# Minibinder replacements against PilT

The target is the twitching motility protein PilT from Hyphomicrobiales, possibly a single domain of it.

Target sequence: MNLLLDTHVAIWAISSPEMLSSKIKAILRDPANQTYVSTASIWEISIKFMVGRDKAMPFSGYEAIRHFTNAGSRILDITAEHAAATEKVVTAHADPFDRLLIAQAITEPLALVTRDRNVAAYSPTFITW

Starting binder: RELTPDEREQLRAFRASYRTGSLAPFEAYMRRRGLPPELVRKFFEMQKFAIAESGALPEELEQ

The predicted pose of the binder on its target:
């Protein structure tokens, strides 16, 4: 499977794997699966790291690129098509980063891995716990 | 912790656009990073959201 990790899942896989269930760890470790991390997630990490007020942000955007690629993830660029596809994402409380990740996952396609059950409900192929 | 010069320029460009209501400073910075012009407003709004989610206000970015 081709998996898109949301920002929290990507960070937890590197810095706090106890936040992931045994099911999710098994999915992420399965060599049949290819993990992706969006440049949207890199940018969210970079902004929150630069501002310096988010205690849960353990590394810079540059460090995040190295950690994710060293762990075997591919970095997924944002295209104009991805940005336009956010029009198809209808949610009452969507974080604009989540909306973009959902749009990327539907467009490619990828199975989005998230702990947010409202985000995961957007497609039967999305994975949550 | 200490910001790199590029990170300082990014936050300065964002703050300038926020204070004036003009995307021009933010767009100028983001074009150096290869962001397509049609995506600049969307990215400006996303950065505003991330800063707020961190518990910061845009006017506080140079503190």
């Amino acid at each position: 499977m081709n998996l898109l990790l949301d920002t929290h899942v990507a960070i937890w896989a590197i810095s706090s794997p106890e936040m992931l269930s045994s099911k999710i760890k098994a999915i992420l470790r399965d060599p049949a699966n290819q993990t992706y991390v969006s440049t949207a997630s890199i940018w969210e990490i970079s902004i929150k790291f630069m501002v310096g007020r988010d205690k849960a942000m353990p590394f810079s955007g540059y460090e995040a690129i190295r950690h994710f690629t060293n762990a075997g993830s591919r970095i997924l660029d944002i295209t104009a098509e991805h940005a336009a596809a956010t029009e198809k994402v209808v949610t009452a409380h969507a974080d604009p980063f989540d909306r973009l990740l959902i749009a990327q996952a539907i467009t490619e396609p990828l199975a989005l891995v998230t702990r947010d059950r409202n985000v995961a409900a957007y497609s039967p192929t999305f994975i949550t716990w | 912790r200490e910001l790199t010069p590029d990170e300082r320029e990014q936050l300065r460009a964002f703050r300038a656009s926020y204070r004036t209501g003009s995307l021009a400073p933010f767009e100028a910075y983001m074009r150096r990073r290869g962001l397509p012009p049609e995506l600049v407003r969307k990215f400006f709004e996303m950065q505003k959201f991330a800063i707020a989610e961190s518990g910061a206000l845009p006017e506080e970015l140079e503190q």

All structures here are computed, and each change's effect is inferred from a predicted interface rather than measured.

## Round 1: R1E/L3I/F44I/A56F

The binder's Arg1 lies against target Phe49 and hydrogen-bonds to its backbone. Leu3 touches target Met50, Ala56 touches target Arg53, and Phe44 has no steady partner.

In the presence of these replacements, predicted binding appears greatly diminished. No reliable pose emerges to separate their effects, and the starting design remains the current lead.

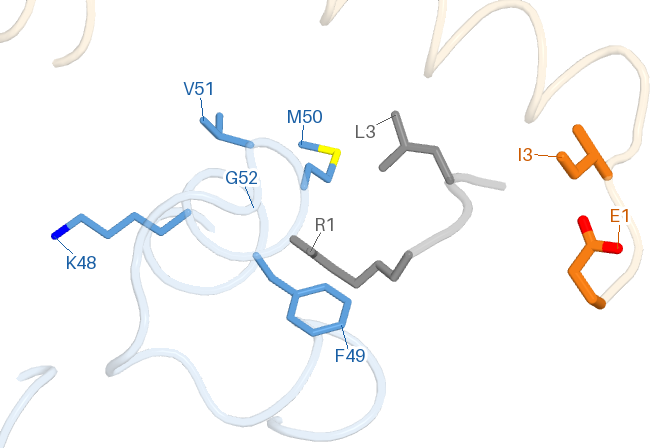
R1E/L3I laid onto the earlier pose near target Phe49 and Met50, with old side chains gray, new ones orange and target residues blue. Each close-up shows one of several predicted models, with close polar atoms joined by dashes; the text goes by what most predictions agree on, which may be fewer bonds.

## Round 2: L11F/Q47M/F49Y/S54Q

The binder's Leu11 touches target Met50, Gln47 rests on target Trp43 and Ile47, and Phe49 covers target Asp95, Pro96 and Phe97. Ser54 only grazes the target around Lys48.

This variant probably binds more strongly in the model and becomes the current lead. Phe11 adds target Val51, while Met47 and Tyr49 keep their predecessors' partners. Gln54 packs against target Lys48 and Val51 and hydrogen-bonds to the backbone of target Asp54. Elsewhere, binder Gln10 trades target Met50 for a hydrogen bond to target Trp43. Glutamine's reach and methionine's hydrophobicity may both help.

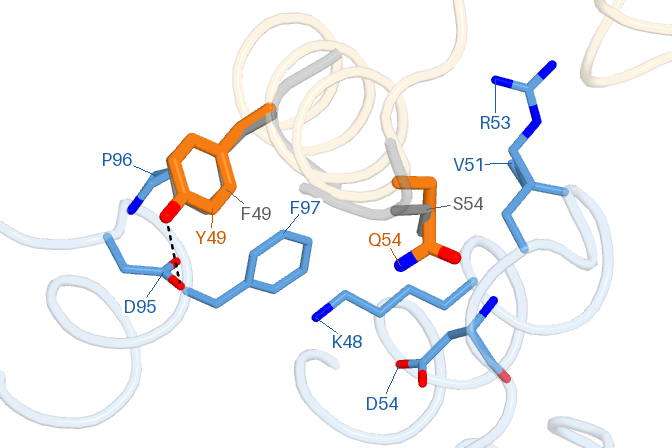
F49Y/S54Q with target Lys48, Val51, Asp54 and Asp95 to Phe97.

## Round 3: M47Q/Q54F

Binder Met47 sits on target Trp43 and Ile47, and Gln54 on target Lys48 and Val51.

Predicted affinity following these replacements turns out much lower, with no dependable pose. Phenylalanine cannot make glutamine's hydrogen bond, though the more polar position 47 could also contribute.

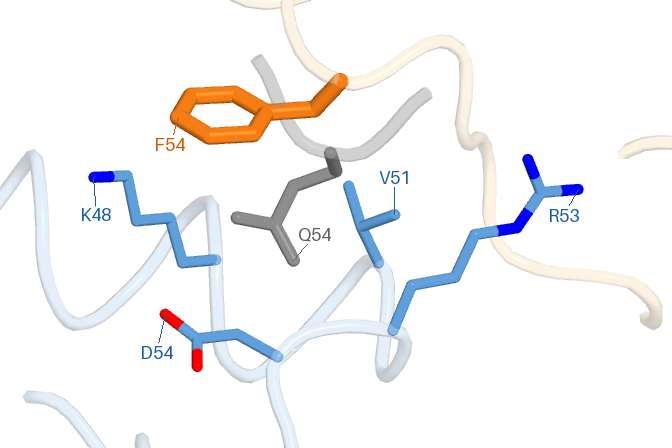
Q54F laid onto the earlier pose beside target Lys48, Val51, Arg53 and Asp54.

## Round 4: L39I/A50I

Both sites are in the binder's third helix, Leu39 against target Ala83 and Ala50 against target Ile47 and Phe97.

Our model suggests that the pair severely hinders recognition, and it cannot place the binder confidently. Isoleucine branches next to the backbone, which may be awkward at either helical site.

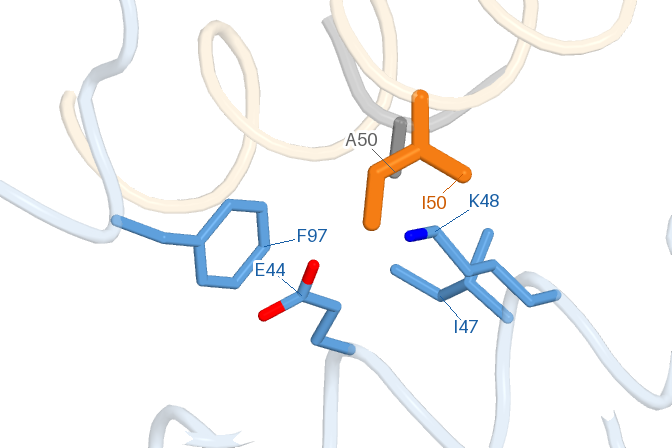
A50I among target Glu44, Ile47, Lys48 and Phe97.

## Round 5: Q54E/G55W

Binder Gln54 hydrogen-bonds to the backbone of target Asp54, and the backbone of binder Gly55 bonds to target Arg53.

With these replacements, the modelled complex seems far more loosely bound, and its pose is uncertain. Glutamate lacks a side-chain hydrogen-bond donor, and tryptophan may not suit a loop shaped around glycine.

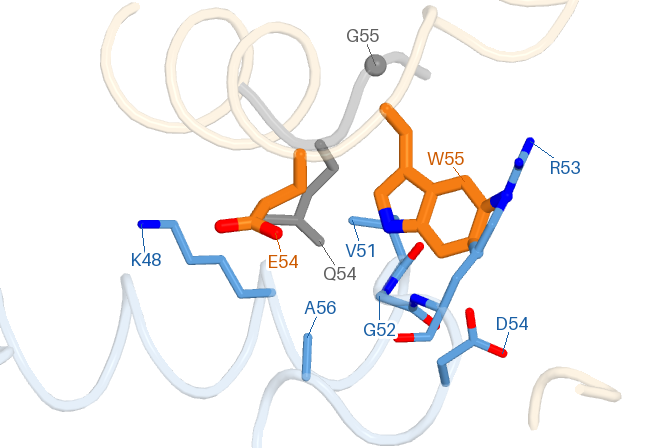
Q54E/G55W near target Lys48, Val51, Arg53 and Asp54.

## Round 6: F11L/Y49A

Binder Phe11 touches target Met50 and Val51, while Tyr49 spans target Asp95 to Phe97.

Predicted binding appears diminished here, and no trustworthy pose results. Leucine already serves at position 11 in the starting design, so the lost ring at 49 is the likelier cause.

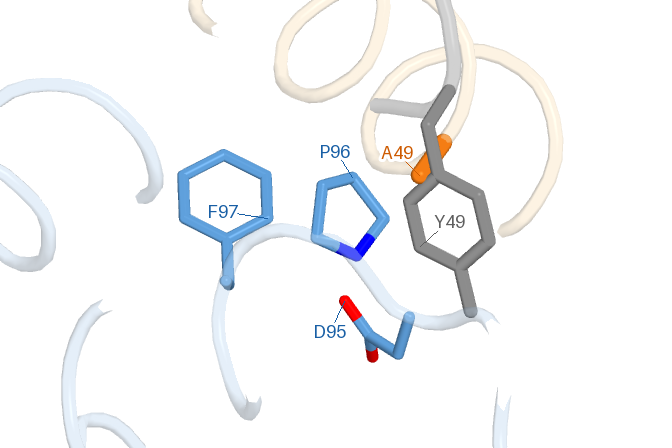
Y49A opposite target Asp95, Pro96 and Phe97.

## Round 7: F11L/K42S/Q54F/A56E

Binder Phe11 and Gln54 flank target Val51, and Ala56 touches target Arg53. Lys42 rests on target Ala83 and hydrogen-bonds to target Thr86.

The variant probably binds much less strongly, according to the prediction, and has no settled pose. Serine may be too short to reach target Thr86, but three other changes cloud that reading.

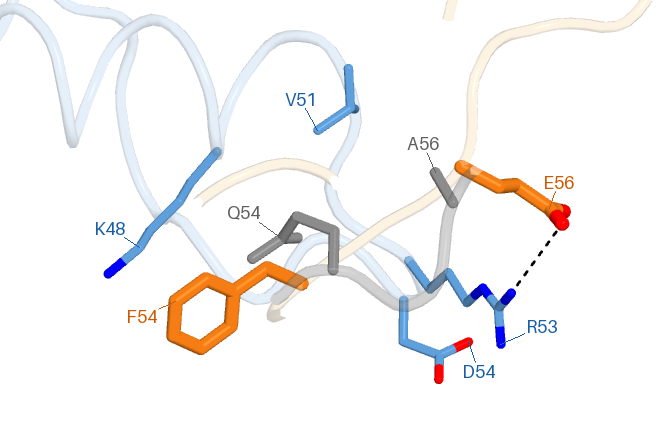
Q54F/A56E near target Lys48, Val51, Arg53 and Asp54.

## Round 8: F11L/L39M

Binder Phe11 contacts target Met50 and Val51, and Leu39 contacts target Ala83.

Computed affinity turns out higher, making this the current lead. Leu11 keeps only target Met50, and Met39 stays on target Ala83. Binder Phe26 leaves target Trp43, and Tyr49 leaves target Phe97. These contacts do not explain the gain, though flexible methionine may fit more comfortably.

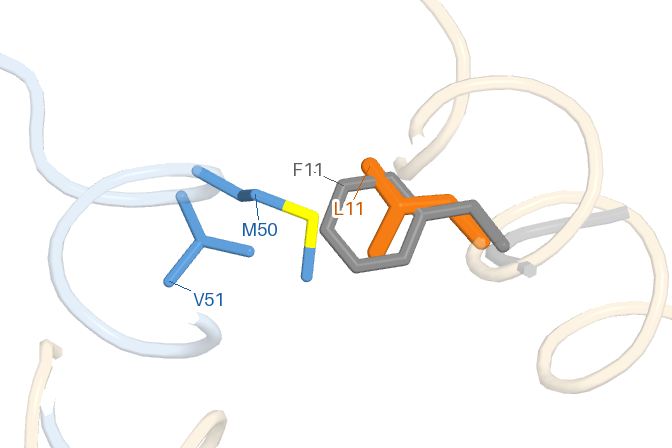
F11L beside target Met50 and Val51.

## Round 9: M39L/F43T/E53S/Q54T

Binder Met39 touches target Ala83, Phe43 target Trp43, and Gln54 target Lys48 and Val51. Glu53 forms a salt bridge with target Lys48 but also sits near the acidic target Glu44 and Asp95.

The model suggests that this set strongly hinders recognition. Leu39 has no steady contact, Thr43 still meets target Trp43, Ser53 hydrogen-bonds to target Lys48, and Thr54 loses target Val51. Binder Gln10 and Met47 also lose target Trp43, so thinner packing is a plausible cause.

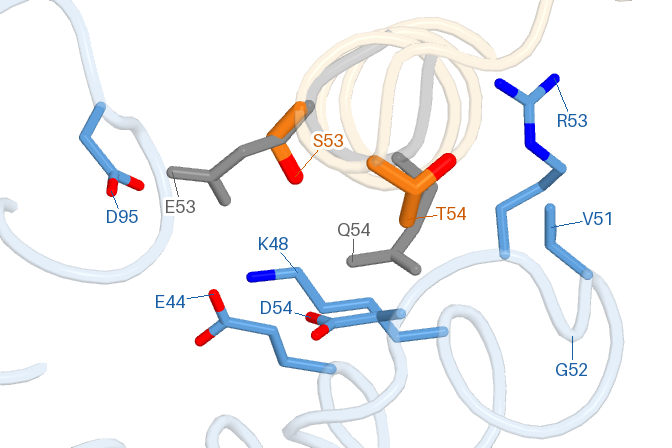
E53S/Q54T with target Glu44, Lys48, Val51 and Asp95.

## Round 10: L3V/L11T

Both binder leucines pack against target Met50.

With the pair replaced, the predicted complex seems much looser and lacks a convincing pose. Shorter side chains, one of them polar, probably cover that methionine poorly.

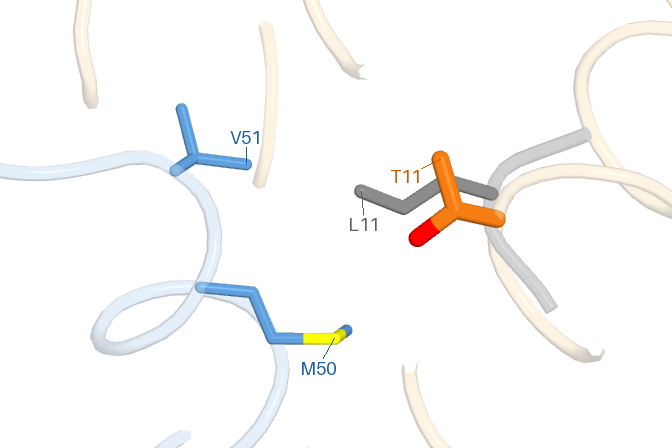
L11T next to target Met50 and Val51.

## Round 11: F43R/M47L/Q54E/A56E

Binder Phe43 and Met47 share target Trp43, while Gln54 and Ala56 share target Val51.

In their presence, the replacements leave predicted binding sharply diminished and the pose unresolved. Three new charges facing largely nonpolar surface could be costly to bury.

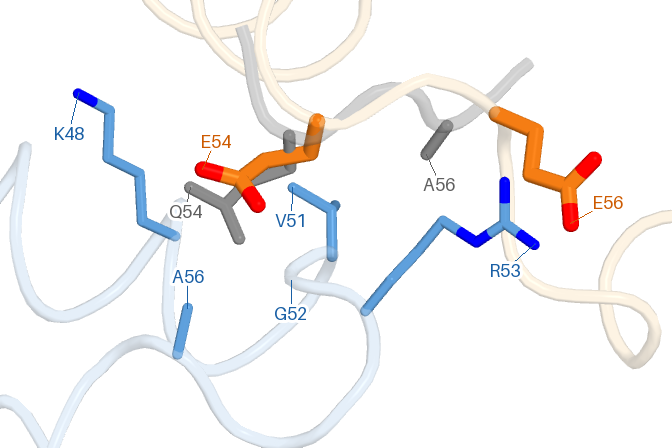
Q54E/A56E near target Lys48, Val51 and Arg53.

## Round 12: M47Q/Y49F/Q54S/L57K

Binder Met47 touches target Trp43 and Ile47, Tyr49 target Asp95 and Pro96, and Gln54 target Lys48 and Val51. Leu57 has no steady partner.

This variant probably binds less strongly in the model. Gln47 keeps the same partners, Phe49 adds target Phe97, Ser54 hardly reaches the target, and Lys57 stays free. Binder Gln10 loses its bond to target Trp43. Undoing three round 2 replacements at once supports their value as a group.

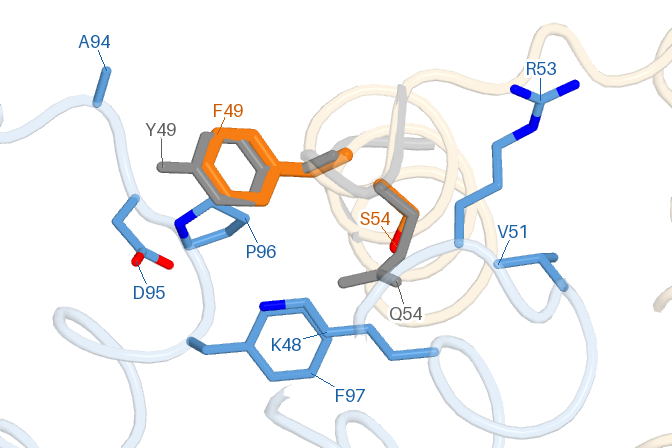
Y49F/Q54S with target Lys48, Val51 and Asp95 to Phe97.

## Round 13: R1G/Y49R

Binder Arg1 packs and hydrogen-bonds at target Phe49, and Tyr49 lies over target Asp95 and Pro96.

Predicted affinity turns out far lower, without a reliable pose. Glycine removes the packing side chain at position 1, and arginine may cover the proline less well than a ring does.

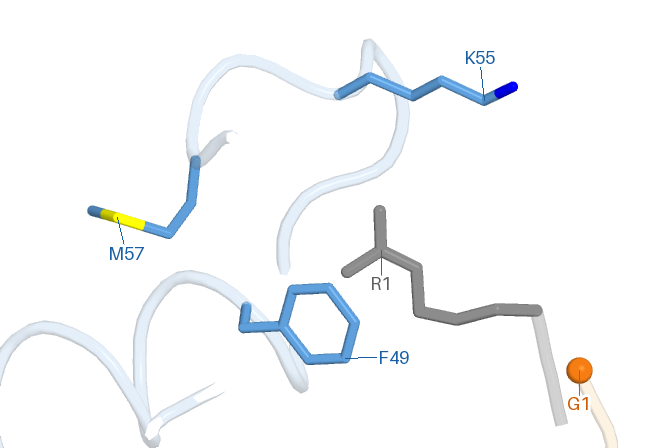
R1G laid onto the earlier pose near target Phe49, Lys55 and Met57.

## Round 14: R1K/F43L

Binder Arg1 engages target Phe49, and Phe43 rests on target Trp43.

Our model suggests that these replacements hinder recognition. Lys1 preserves the packing and backbone hydrogen bond, and Leu43 still touches the tryptophan. Lost aromatic contact may matter, but the contact pattern does not show why the design slips.

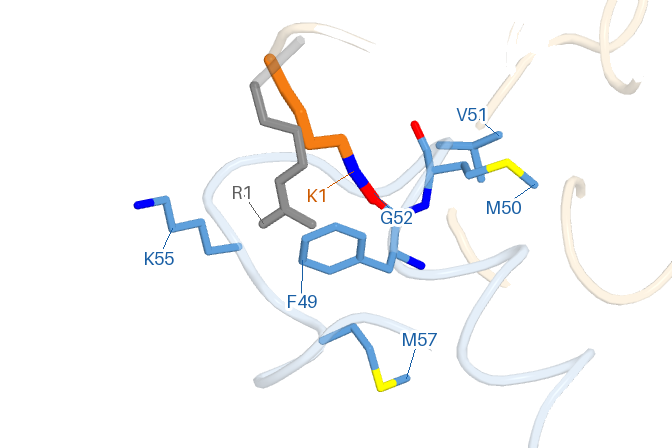
R1K near target Phe49, Met50 and Lys55.

## Round 15: Q10M/Q54N

Binder Gln10 hydrogen-bonds to target Trp43, and Gln54 packs against target Lys48 and Val51.

With both replaced, the computed complex seems much more loosely bound, and its pose is doubtful. Methionine is a poor hydrogen-bond partner, and asparagine has less reach than glutamine.

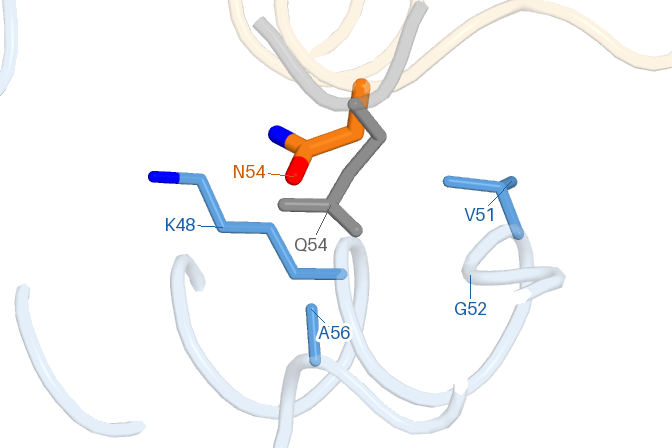
Q54N beside target Lys48 and Val51.

## Round 16: R1K/M47L

Binder Arg1 sits at target Phe49, and Met47 on target Trp43 and Ile47.

Predicted binding appears greatly diminished, although both new residues keep the same contacts. R1K also appears in the milder loss of round 14, which suggests, without isolating it, that branched leucine fits position 47 poorly.

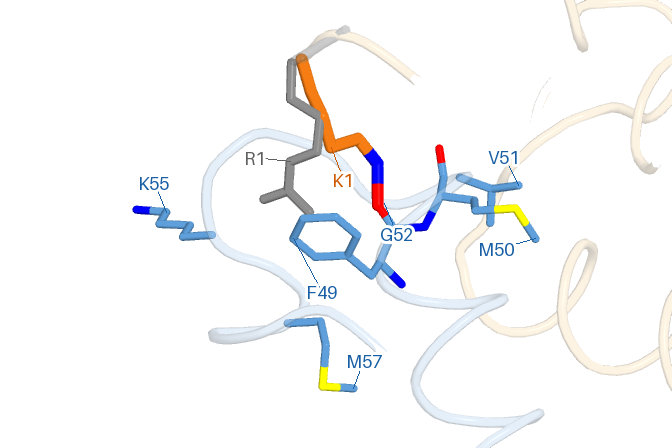
R1K with target Phe49, Met50 and Met57.

## Round 17: F44Y/A50M

Binder Phe44 has no steady target contact, while Ala50 touches target Ile47 and Phe97.

The variant probably binds far more strongly, as modelled, and becomes the current lead. Tyr44 still has no partner, but Met50 now reaches target Glu44 and Lys48 as well. The salt bridge between binder Glu53 and target Lys48 disappears. Methionine likely fills space that alanine leaves empty, although an indirect effect of Tyr44 remains possible.

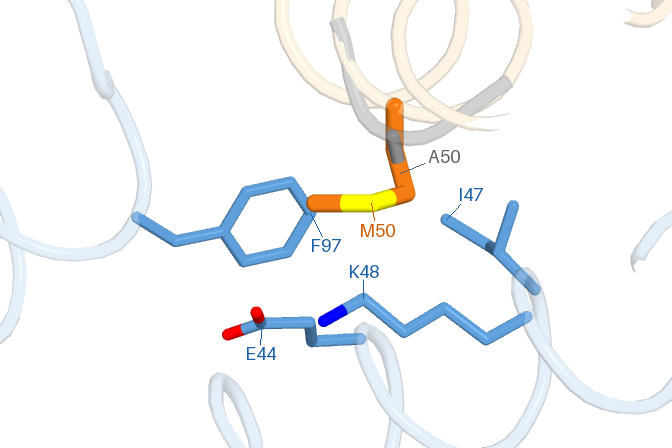
A50M among target Glu44, Ile47, Lys48 and Phe97.

## Round 18: M47F/L61W

Binder Met47 packs against target Trp43 and Ile47, and Leu61 against target Val51.

Predicted affinity turns out much lower. Phe47 adds target Met50, while Trp61 makes no steady contact. A rigid ring may fit position 47 badly, or the loss at target Val51 may be responsible.

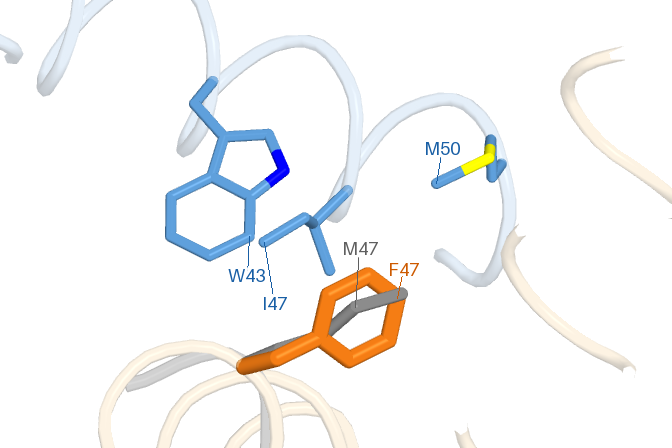
M47F with target Trp43, Ile47 and Met50.

## The resulting design

The best design is that of round 17, carrying L39M/F44Y/Q47M/F49Y/A50M/S54Q. It is predicted to bind far better than the start, with a confidently modelled interface.

Final binder: RELTPDEREQLRAFRASYRTGSLAPFEAYMRRRGLPPEMVRKFYEMMKYMIAEQGALPEELEQ

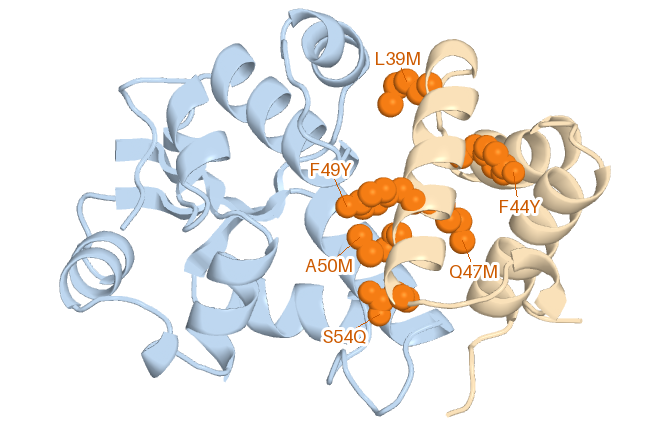
The whole final complex, with the target pale blue, the binder pale orange and side chains that differ from the start as orange spheres.

## What PilT wants from a binder

The predictions favor flexible, unbranched hydrophobic side chains along the binder's third helix. Met39 meets target Ala80 and Ala83, Met46 and Met47 meet target Trp43, and Met50 fits among target Glu44, Ile47, Lys48 and Phe97. Aromatic rings are favored at binder position 43, against target Trp43, and at 49, over target Pro96.

At the edges, the favored binder keeps Leu3 and Leu11 on target Met50, Arg1 on target Phe49, and Gln54 on target Lys48 and Val51. Gln10 and Lys42 supply hydrogen bonds to target Trp43 and Thr86.

The predictions discourage shortening these side chains, adding charges against nonpolar patches, and placing leucine or phenylalanine at binder position 47. Every round combines replacements, so each single-position preference remains an inference.